# Designing a helical minibinder for a Streptomyces lipoprotein

How can a helix grip a surface that mixes aromatic rings, small polar groups and charges? Covering a ring rewards a nonpolar side chain, but covering a polar group costs it contact with water unless a partner is supplied. That is the problem posed by the strands and loops of this Streptomyces lipoprotein.

Target sequence: MTFPAFRTYVTSLLTAGSLTAAAVSLTGCGLLGPSYDVKLEVAGPGSADIVYSFSGDNSGKTAVGQKLPWTKAQNVGFGFNEVSVNHPEPGTTCRIYVDDKLKDEQTKPDAKGYLSCYASLKR

Starting binder: DIPMKMLLKELQKILKHREKNPNESLDKPIKEIEKLVKIFSKLNIDGDEDLFQILEMLEFLAEEAKETGDNKKFIFELERIVRMIERVLQ

All structures and binding effects here come from computer prediction, not laboratory measurement.

The binder meets the target through helix 3, at positions including 49 to 60, and helix 4, including 73 to 88. Every mutation is in the binder. Each mutant is made from and compared with the working design, the best so far, which changes only when a mutant improves on it.

## p.Glu49Asp/p.Asp50Phe

Is p.Glu49Asp/p.Asp50Phe bad news for predicted binding?

Result: No, it is neutral news, and the starting design stays. Asp49 keeps the salt bridge to target Arg123 and trades target Lys122 for Phe78. Phe50 still touches target Phe80 but gives up aspartate's hydrogen bond to Ser120 and salt bridge to Lys122. Binder Phe52 gains contact with target Phe78, so new packing may offset the polar losses.

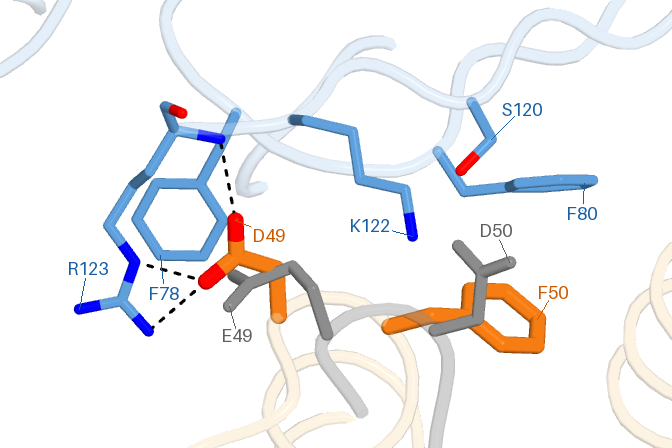
The p.Glu49Asp/p.Asp50Phe site near target Phe78, Phe80, Ser120, Lys122 and Arg123, with old side chains gray, new ones orange and target residues blue. The close-ups each come from a single predicted structure, whose polar contacts are dashed; the text follows the consensus of the predictions, so the two can differ.

## p.Met57Leu/p.Lys73Arg

Is predicted binding tighter or looser after p.Met57Leu/p.Lys73Arg?

Result: Tighter, and this becomes the working design. Leu57 keeps methionine's contact with target Asn58 but not Phe80. Lys73 only grazes target Gly60, whereas Arg73 hydrogen-bonds to that backbone and to target Ser59. Arginine's several donors suit such a polar loop, although the two mutations' contributions cannot be separated.

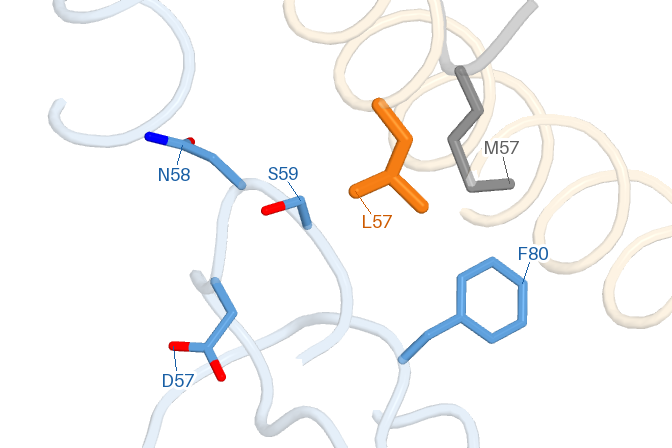
The p.Met57Leu mutation beside target Asp57, Asn58, Ser59 and Phe80.

## p.Ile54Met/p.Phe60Tyr

Is the p.Ile54Met/p.Phe60Tyr mutant likely to gain or lose affinity?

Result: Likely neither, so the working design stands. Met54 rests on target Phe80 as isoleucine does, and Tyr60 lies against target Asn58 and Ser59 like phenylalanine. Both swaps preserve the kind of surface offered.

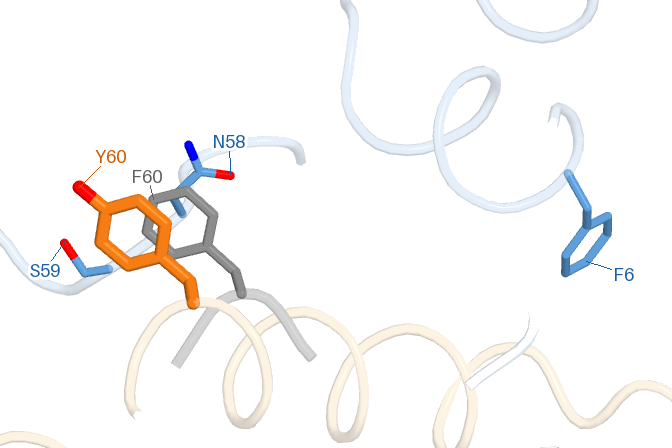
The p.Phe60Tyr mutation beside target Phe6, Asn58 and Ser59.

## p.Glu59Lys/p.Phe60Glu

Does p.Glu59Lys/p.Phe60Glu spell trouble for predicted binding?

Result: Yes, it suffers. Binder position 59 has no lasting target contact with either charge. Glu60 reaches target Asn58 but loses Ser59, suggesting that a flexible, charged chain covers this loop less well than a flat ring.

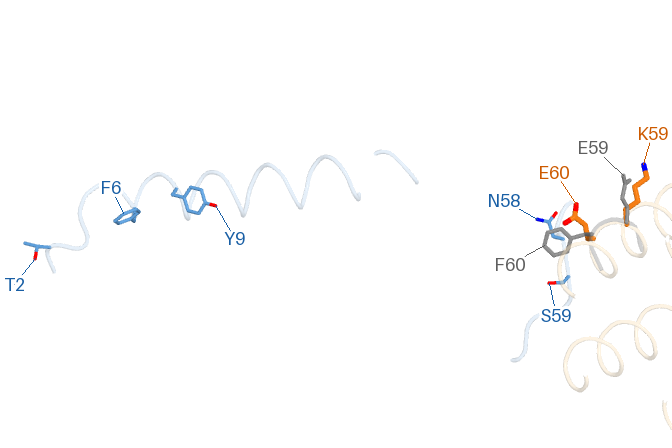
The p.Glu59Lys/p.Phe60Glu site with target Phe6, Asn58 and Ser59.

## p.Ile54Ala/p.Leu57Phe

Does p.Ile54Ala/p.Leu57Phe tighten or loosen the modelled binding?

Result: It loosens it greatly. Ala54 no longer reaches target Phe80, while the bulkier Phe57 extends from target Asn58 to Ser59. The binder shifts, and Arg73 loses its hydrogen bond to target Ser59. Added bulk in one place apparently cannot replace packing removed from another.

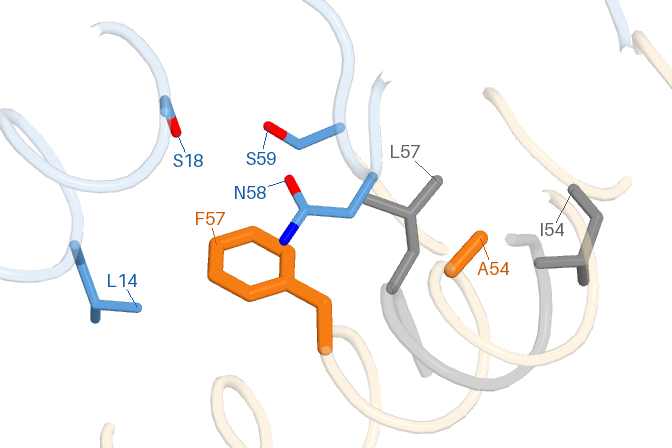
The p.Ile54Ala/p.Leu57Phe site near target Asn58 and Ser59, with the old binder overlaid on the new pose.

## p.Glu56Met/p.Arg80Gln

Should p.Glu56Met/p.Arg80Gln be expected to raise or lower affinity?

Result: A large drop is expected. Position 56 stays clear of the target. Binder Arg80 hydrogen-bonds to target Ser53, lies against Gly60 and forms a salt bridge with Glu82. The shorter, neutral Gln80 manages only a hydrogen bond to Glu82, and binder Glu77 loses its bond to the target Gly60 backbone. Arginine's reach and charge probably both matter.

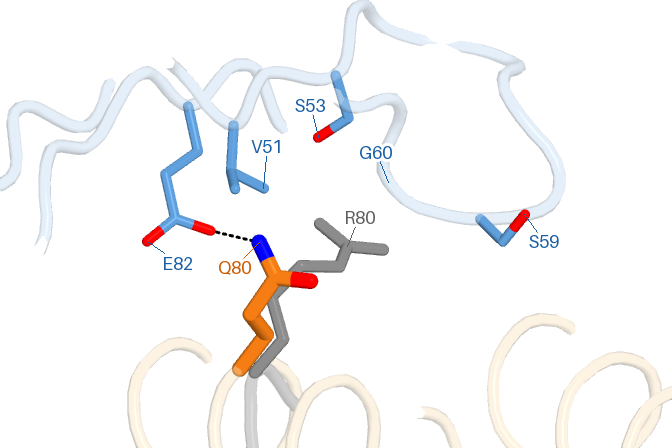
The p.Arg80Gln mutation among target Ser53, Gly60 and Glu82.

## p.Glu56Asp/p.Phe60Tyr

Is p.Glu56Asp/p.Phe60Tyr bad news for binding in the model?

Result: No, little changes, and the mutant is not kept. Asp56 merely brushes target Arg7. Tyr60 again preserves the contacts with target Asn58 and Ser59, so the added hydroxyl seems tolerated without being useful.

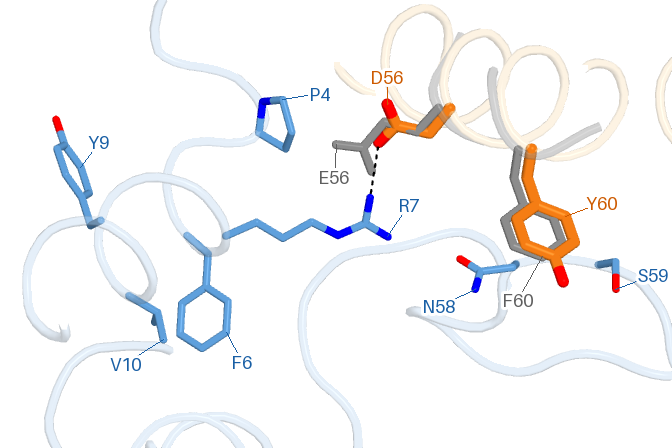
The p.Glu56Asp/p.Phe60Tyr site with target Arg7, Asn58 and Ser59.

## p.Asp50Glu/p.Glu56Arg/p.Arg80Phe

Tighter or looser predicted binding after p.Asp50Glu/p.Glu56Arg/p.Arg80Phe?

Result: Much looser. Glu50 keeps aspartate's partners and adds a hydrogen bond to target Tyr118, while Arg56 only skims the loop around target Asn58. Phe80 of the binder touches target Val51, Ser53, Gly60 and Glu82, but cannot replace arginine's hydrogen bond or salt bridge. The pose moves. A nonpolar ring against a carboxylate is a plausible culprit.

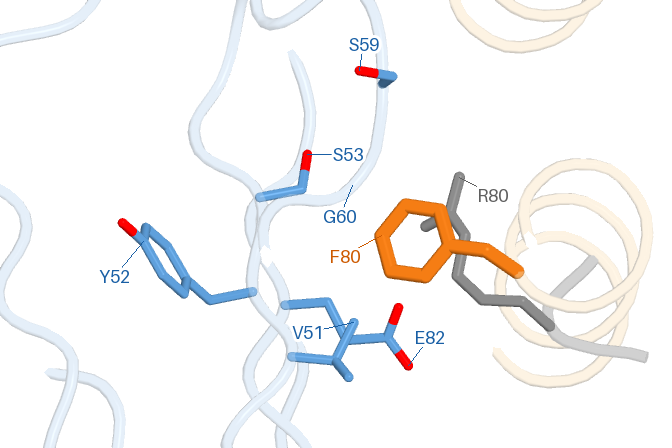
The p.Arg80Phe mutation among target Val51, Ser53, Gly60 and Glu82.

## p.Glu56Ile/p.Glu79Tyr/p.Arg80Trp

Is the p.Glu56Ile/p.Glu79Tyr/p.Arg80Trp mutant likely to gain or lose affinity?

Result: Likely to lose a great deal. Ile56 finds no partner, and Tyr79 settles against target Tyr114, which glutamate hardly reaches. Trp80 hydrogen-bonds to target Glu82 but lacks the salt bridge and the bond to Ser53. Binder Arg73 and Glu77 each lose a hydrogen bond to the target loop. A new salt bridge from binder Arg83 to target Asp110 evidently falls short of compensating.

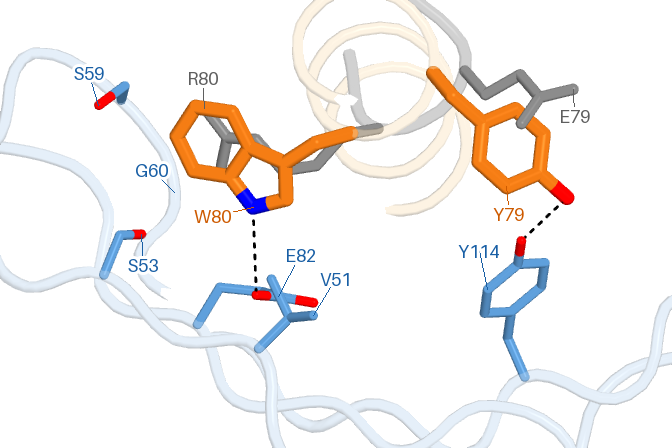
The p.Glu79Tyr/p.Arg80Trp site with target Ser53, Glu82 and Tyr114.

## p.Leu57Ala/p.Glu79Tyr/p.Arg83Asn

Is p.Leu57Ala/p.Glu79Tyr/p.Arg83Asn bad news for predicted binding?

Result: Yes, it suffers badly. Ala57 scarcely reaches target Asn58, and Asn83 touches target Tyr118 in place of arginine's Tyr114. Tyr79 gains contact with target Lys112 and Tyr114 and a hydrogen bond to Asp110. However, the binder shifts and Arg80 loses packing against target Glu82. The two shortened side chains may no longer support the original fit.

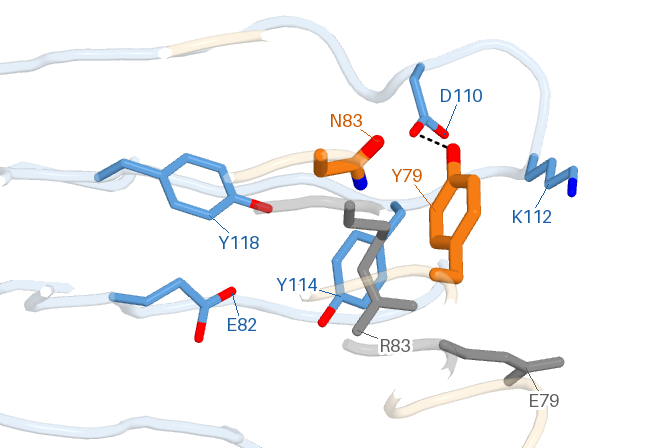
The p.Glu79Tyr/p.Arg83Asn site with target Asp110, Lys112, Tyr114 and Tyr118.

## p.Glu32Lys/p.Glu59Lys/p.Phe60Arg

Is computed binding tighter or looser after p.Glu32Lys/p.Glu59Lys/p.Phe60Arg?

Result: Looser. Binder position 32, in helix 2, and position 59 remain without steady partners. Arg60 keeps target Asn58 but loses Ser59, just as glutamate does. Failure with either charge points toward a preference for a ring, though both mutants also carry p.Glu59Lys.

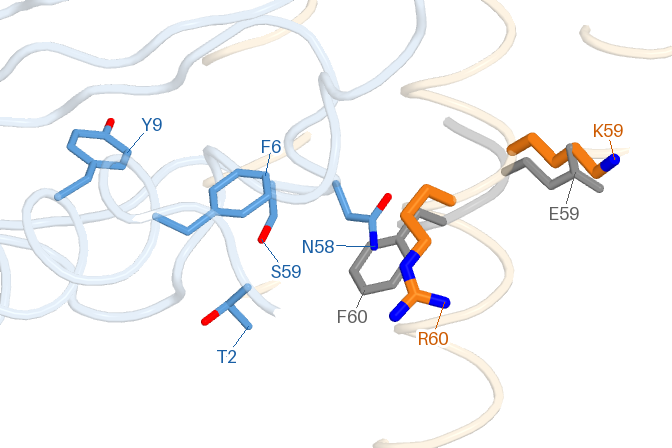
The p.Glu59Lys/p.Phe60Arg site with target Phe6, Asn58 and Ser59.

## p.Glu49Gln/p.Glu77Pro

Is affinity likely to rise or fall with p.Glu49Gln/p.Glu77Pro?

Result: Likely to fall sharply. Neutral Gln49 keeps the hydrogen bond to the target Arg123 backbone but not the salt bridge. Pro77 loses glutamate's contacts with target Ser59 and Gly60, and may distort helix 4 because it lacks a backbone NH. The pose changes, and binder Arg73 also lets go of its hydrogen bonds to that loop.

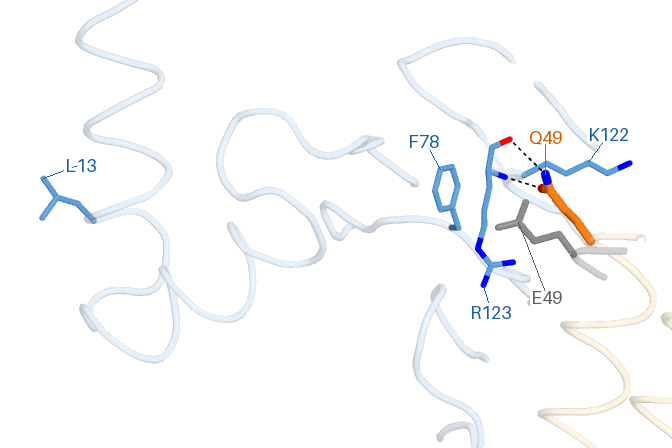
The p.Glu49Gln mutation beside target Phe78, Lys122 and Arg123.

## p.Gln53Val/p.Glu79Ser

Is p.Gln53Val/p.Glu79Ser bad news for modelled binding?

Result: No, good news: it strengthens, and both mutations join the working design. Gln53 lies against target Gly79 and Phe80, whereas Val53 meets target Phe78, as binder Phe52 now does too. Ser79, like glutamate, only grazes target Tyr114. Nonpolar packing around the Phe78 ring is a reasonable explanation, though removing the acid at 79 may contribute.

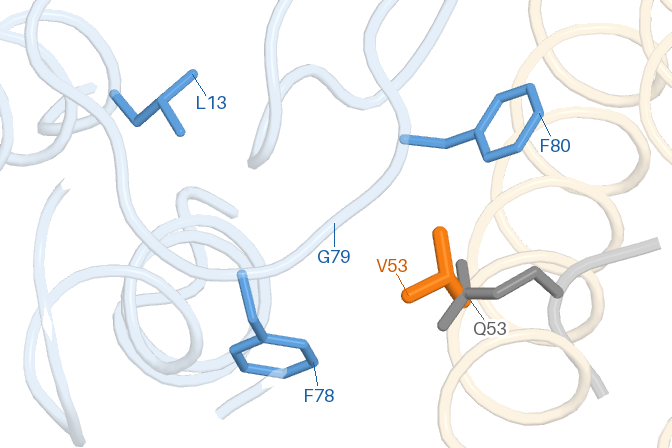
The p.Gln53Val mutation beside target Phe78, Gly79 and Phe80.

## p.Arg18Gln/p.Glu56Met/p.Leu57His

Tighter or looser predicted binding after p.Arg18Gln/p.Glu56Met/p.Leu57His?

Result: Looser. Position 18, in helix 1, remains off the interface, and Met56 just brushes target Asn58. His57 keeps leucine's packing there and adds hydrogen bonds to the backbone of target Asp57 and Asn58. Meanwhile, binder Arg80 gains contact with target Ser59 but loses its bond to Ser53. The new bonds may not repay that loss and the cost of burying a polar ring.

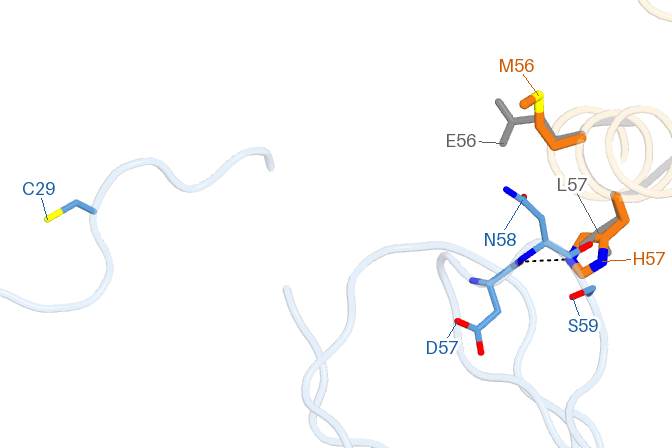
The p.Glu56Met/p.Leu57His site with target Asp57, Asn58 and Ser59.

## p.Phe52Ile/p.Phe60Gly/p.Arg80Phe

Is the p.Phe52Ile/p.Phe60Gly/p.Arg80Phe mutant likely to gain or lose affinity?

Result: Likely to lose heavily. No reliable pose emerges, so new contacts cannot be read. The mutant removes the ring against target Phe78, the ring against Asn58 and Ser59, and the arginine paired with Glu82. Any or all of these losses could be responsible.

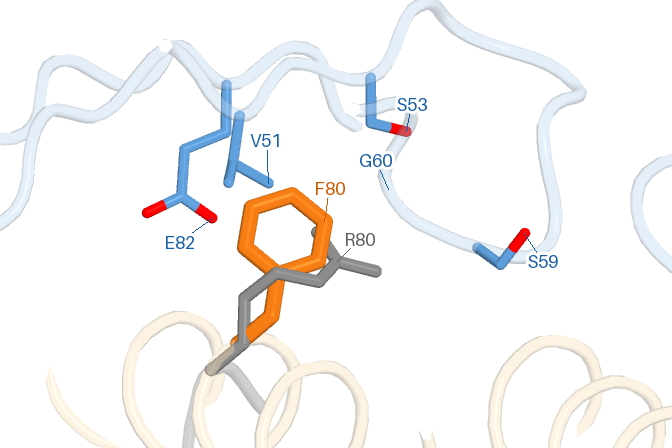
The p.Arg80Phe mutation with target Val51, Ser53, Gly60 and Glu82.

## p.Asp1Asn/p.Glu56Gly/p.Arg87Tyr

Does p.Asp1Asn/p.Glu56Gly/p.Arg87Tyr spell trouble for predicted binding?

Result: No, it improves, and all three mutations enter the working design. Positions 1 and 56 have no steady target contact before or after. Tyr87 gives up arginine's salt bridge to target Asp104, keeps Tyr118 and adds Phe80 as the pose adjusts. Joining these aromatic rings may be worth more than the ion pair, although the other mutations could help indirectly.

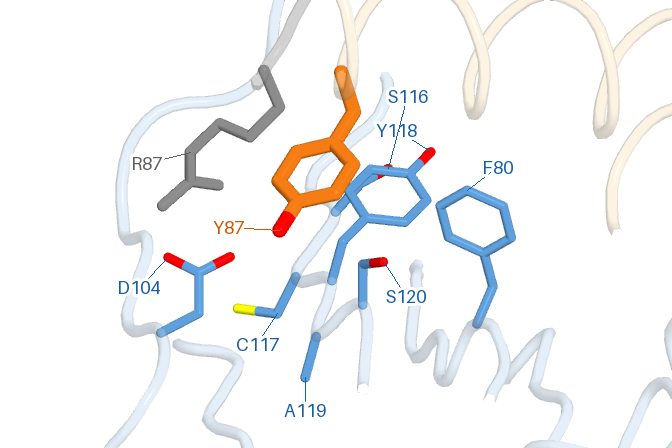
The p.Arg87Tyr mutation among target Phe80, Asp104 and Tyr118.

## p.Leu57Asn/p.Tyr87Arg

Does p.Leu57Asn/p.Tyr87Arg tighten or loosen the computed binding?

Result: It loosens it greatly. Asn57 still touches target Asn58, but offers less nonpolar surface. Arg87 regains the salt bridge to target Asp104 and loses Phe80. Hydrogen bonds from binder Arg73 to target Ser59 and from binder Arg80 to target Ser53 disappear. The outcome fits a preference for both leucine and tyrosine without isolating either.

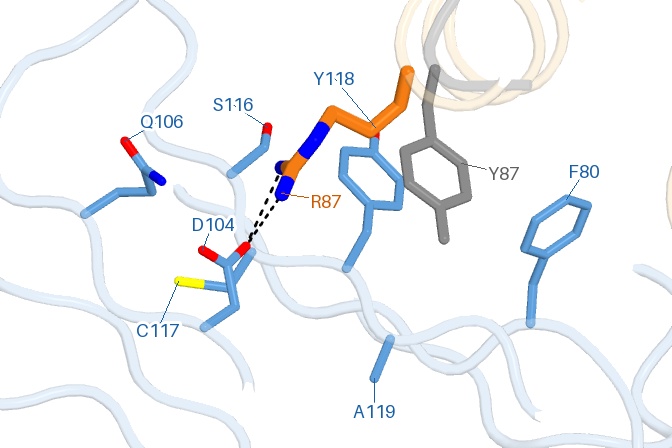
The p.Tyr87Arg mutation among target Phe80, Asp104 and Tyr118.

## p.Glu49Lys/p.Arg73Val

Should p.Glu49Lys/p.Arg73Val be expected to raise or lower affinity?

Result: A steep fall is expected. Lys49 puts positive charge beside target Lys122 and loses glutamate's bonds to Arg123. Val73 cannot make arginine's hydrogen bonds to target Ser59 and Gly60. The binder shifts, and Phe60 slips off target Ser59, probably because polar anchors on both helices are gone.

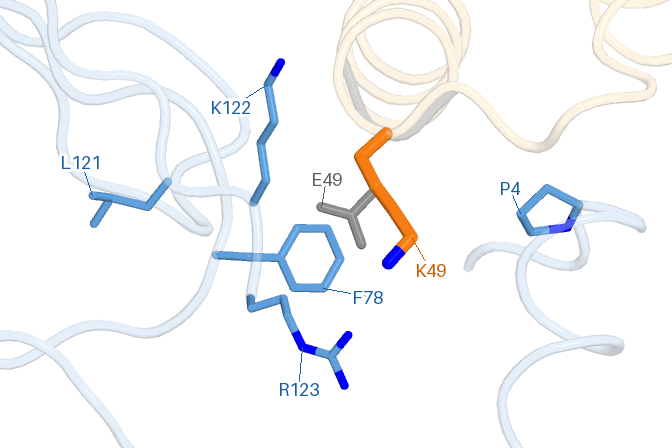
The p.Glu49Lys mutation beside target Phe78, Lys122 and Arg123.

## p.Asp50Tyr/p.Tyr87Arg

Is p.Asp50Tyr/p.Tyr87Arg bad news for predicted binding?

Result: Yes, it weakens. In a shifted pose, Tyr50 lies against target Phe80, Ser120, Leu121 and Lys122 and bonds to the Ser120 backbone, but forfeits aspartate's salt bridge to Lys122. Arg87 again trades target Phe80 for Asp104. Since an earlier mutant tolerates a ring at 50, the reversion at 87 may carry much of the cost.

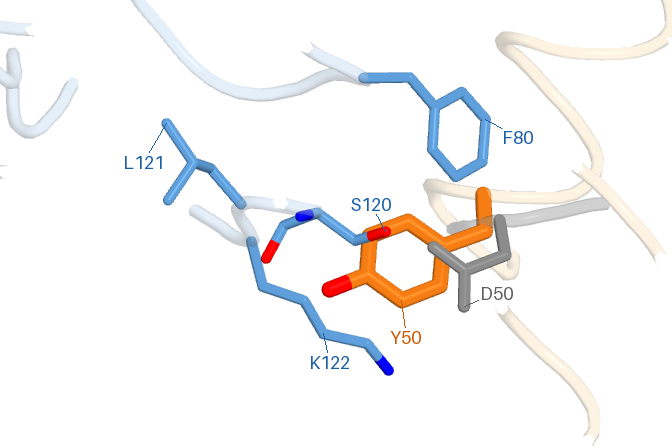
The p.Asp50Tyr mutation among target Phe80, Ser120, Leu121 and Lys122.

## The final design and what the target wants

The best design carries p.Asp1Asn/p.Gln53Val/p.Glu56Gly/p.Met57Leu/p.Lys73Arg/p.Glu79Ser/p.Arg87Tyr. It is predicted to bind far better than the start, with a confidently modelled interface.

Final binder: NIPMKMLLKELQKILKHREKNPNESLDKPIKEIEKLVKIFSKLNIDGDEDLFVILGLLEFLAEEAKETGDNKRFIFELSRIVRMIEYVLQ

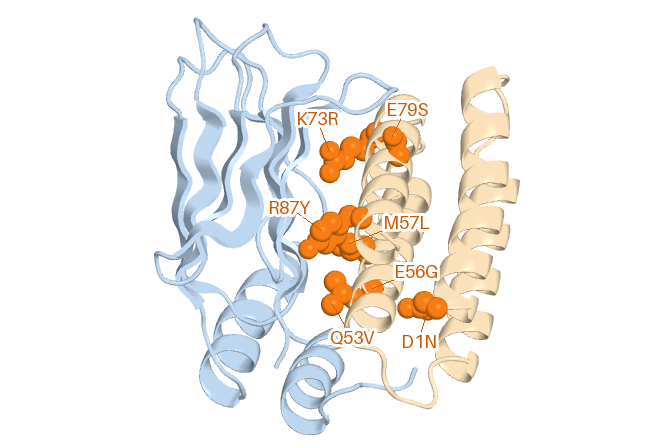
The whole final complex, with the target pale blue, the binder pale orange and side chains that differ from the start as orange spheres.

The predictions favor nonpolar packing around the target's rings. Binder Val53, Ile54, Met84, Tyr87 and Val88 surround target Phe80, with Val53 also reaching Phe78, and Met84 and Tyr87 reaching Tyr118. Methionine appears acceptable at 54. Binder Phe76 on target Val51 and Arg83 on target Tyr114 extend the interface, though their individual value is untested.

Along the target loop from Asn58 to Gly60, the predictions favor leucine at binder position 57, phenylalanine or tyrosine at 60, and hydrogen bonds from Arg73 and Glu77. They also favor matched charges: binder Arg80 against target Glu82 and Ser53, and an acid at 49 against target Arg123. Binder Asp50 pairs with target Lys122 and Ser120 but seems more replaceable.

The changes to avoid, judged from mutants with several mutations each, are replacing Arg80, neutralizing or reversing the charge at 49, shrinking 54 or 57, making 57 polar, charging 60, putting valine at 73 or proline at 77, and returning 87 to arginine. In these predictions, new contacts seldom pay when they come at the expense of the existing anchors.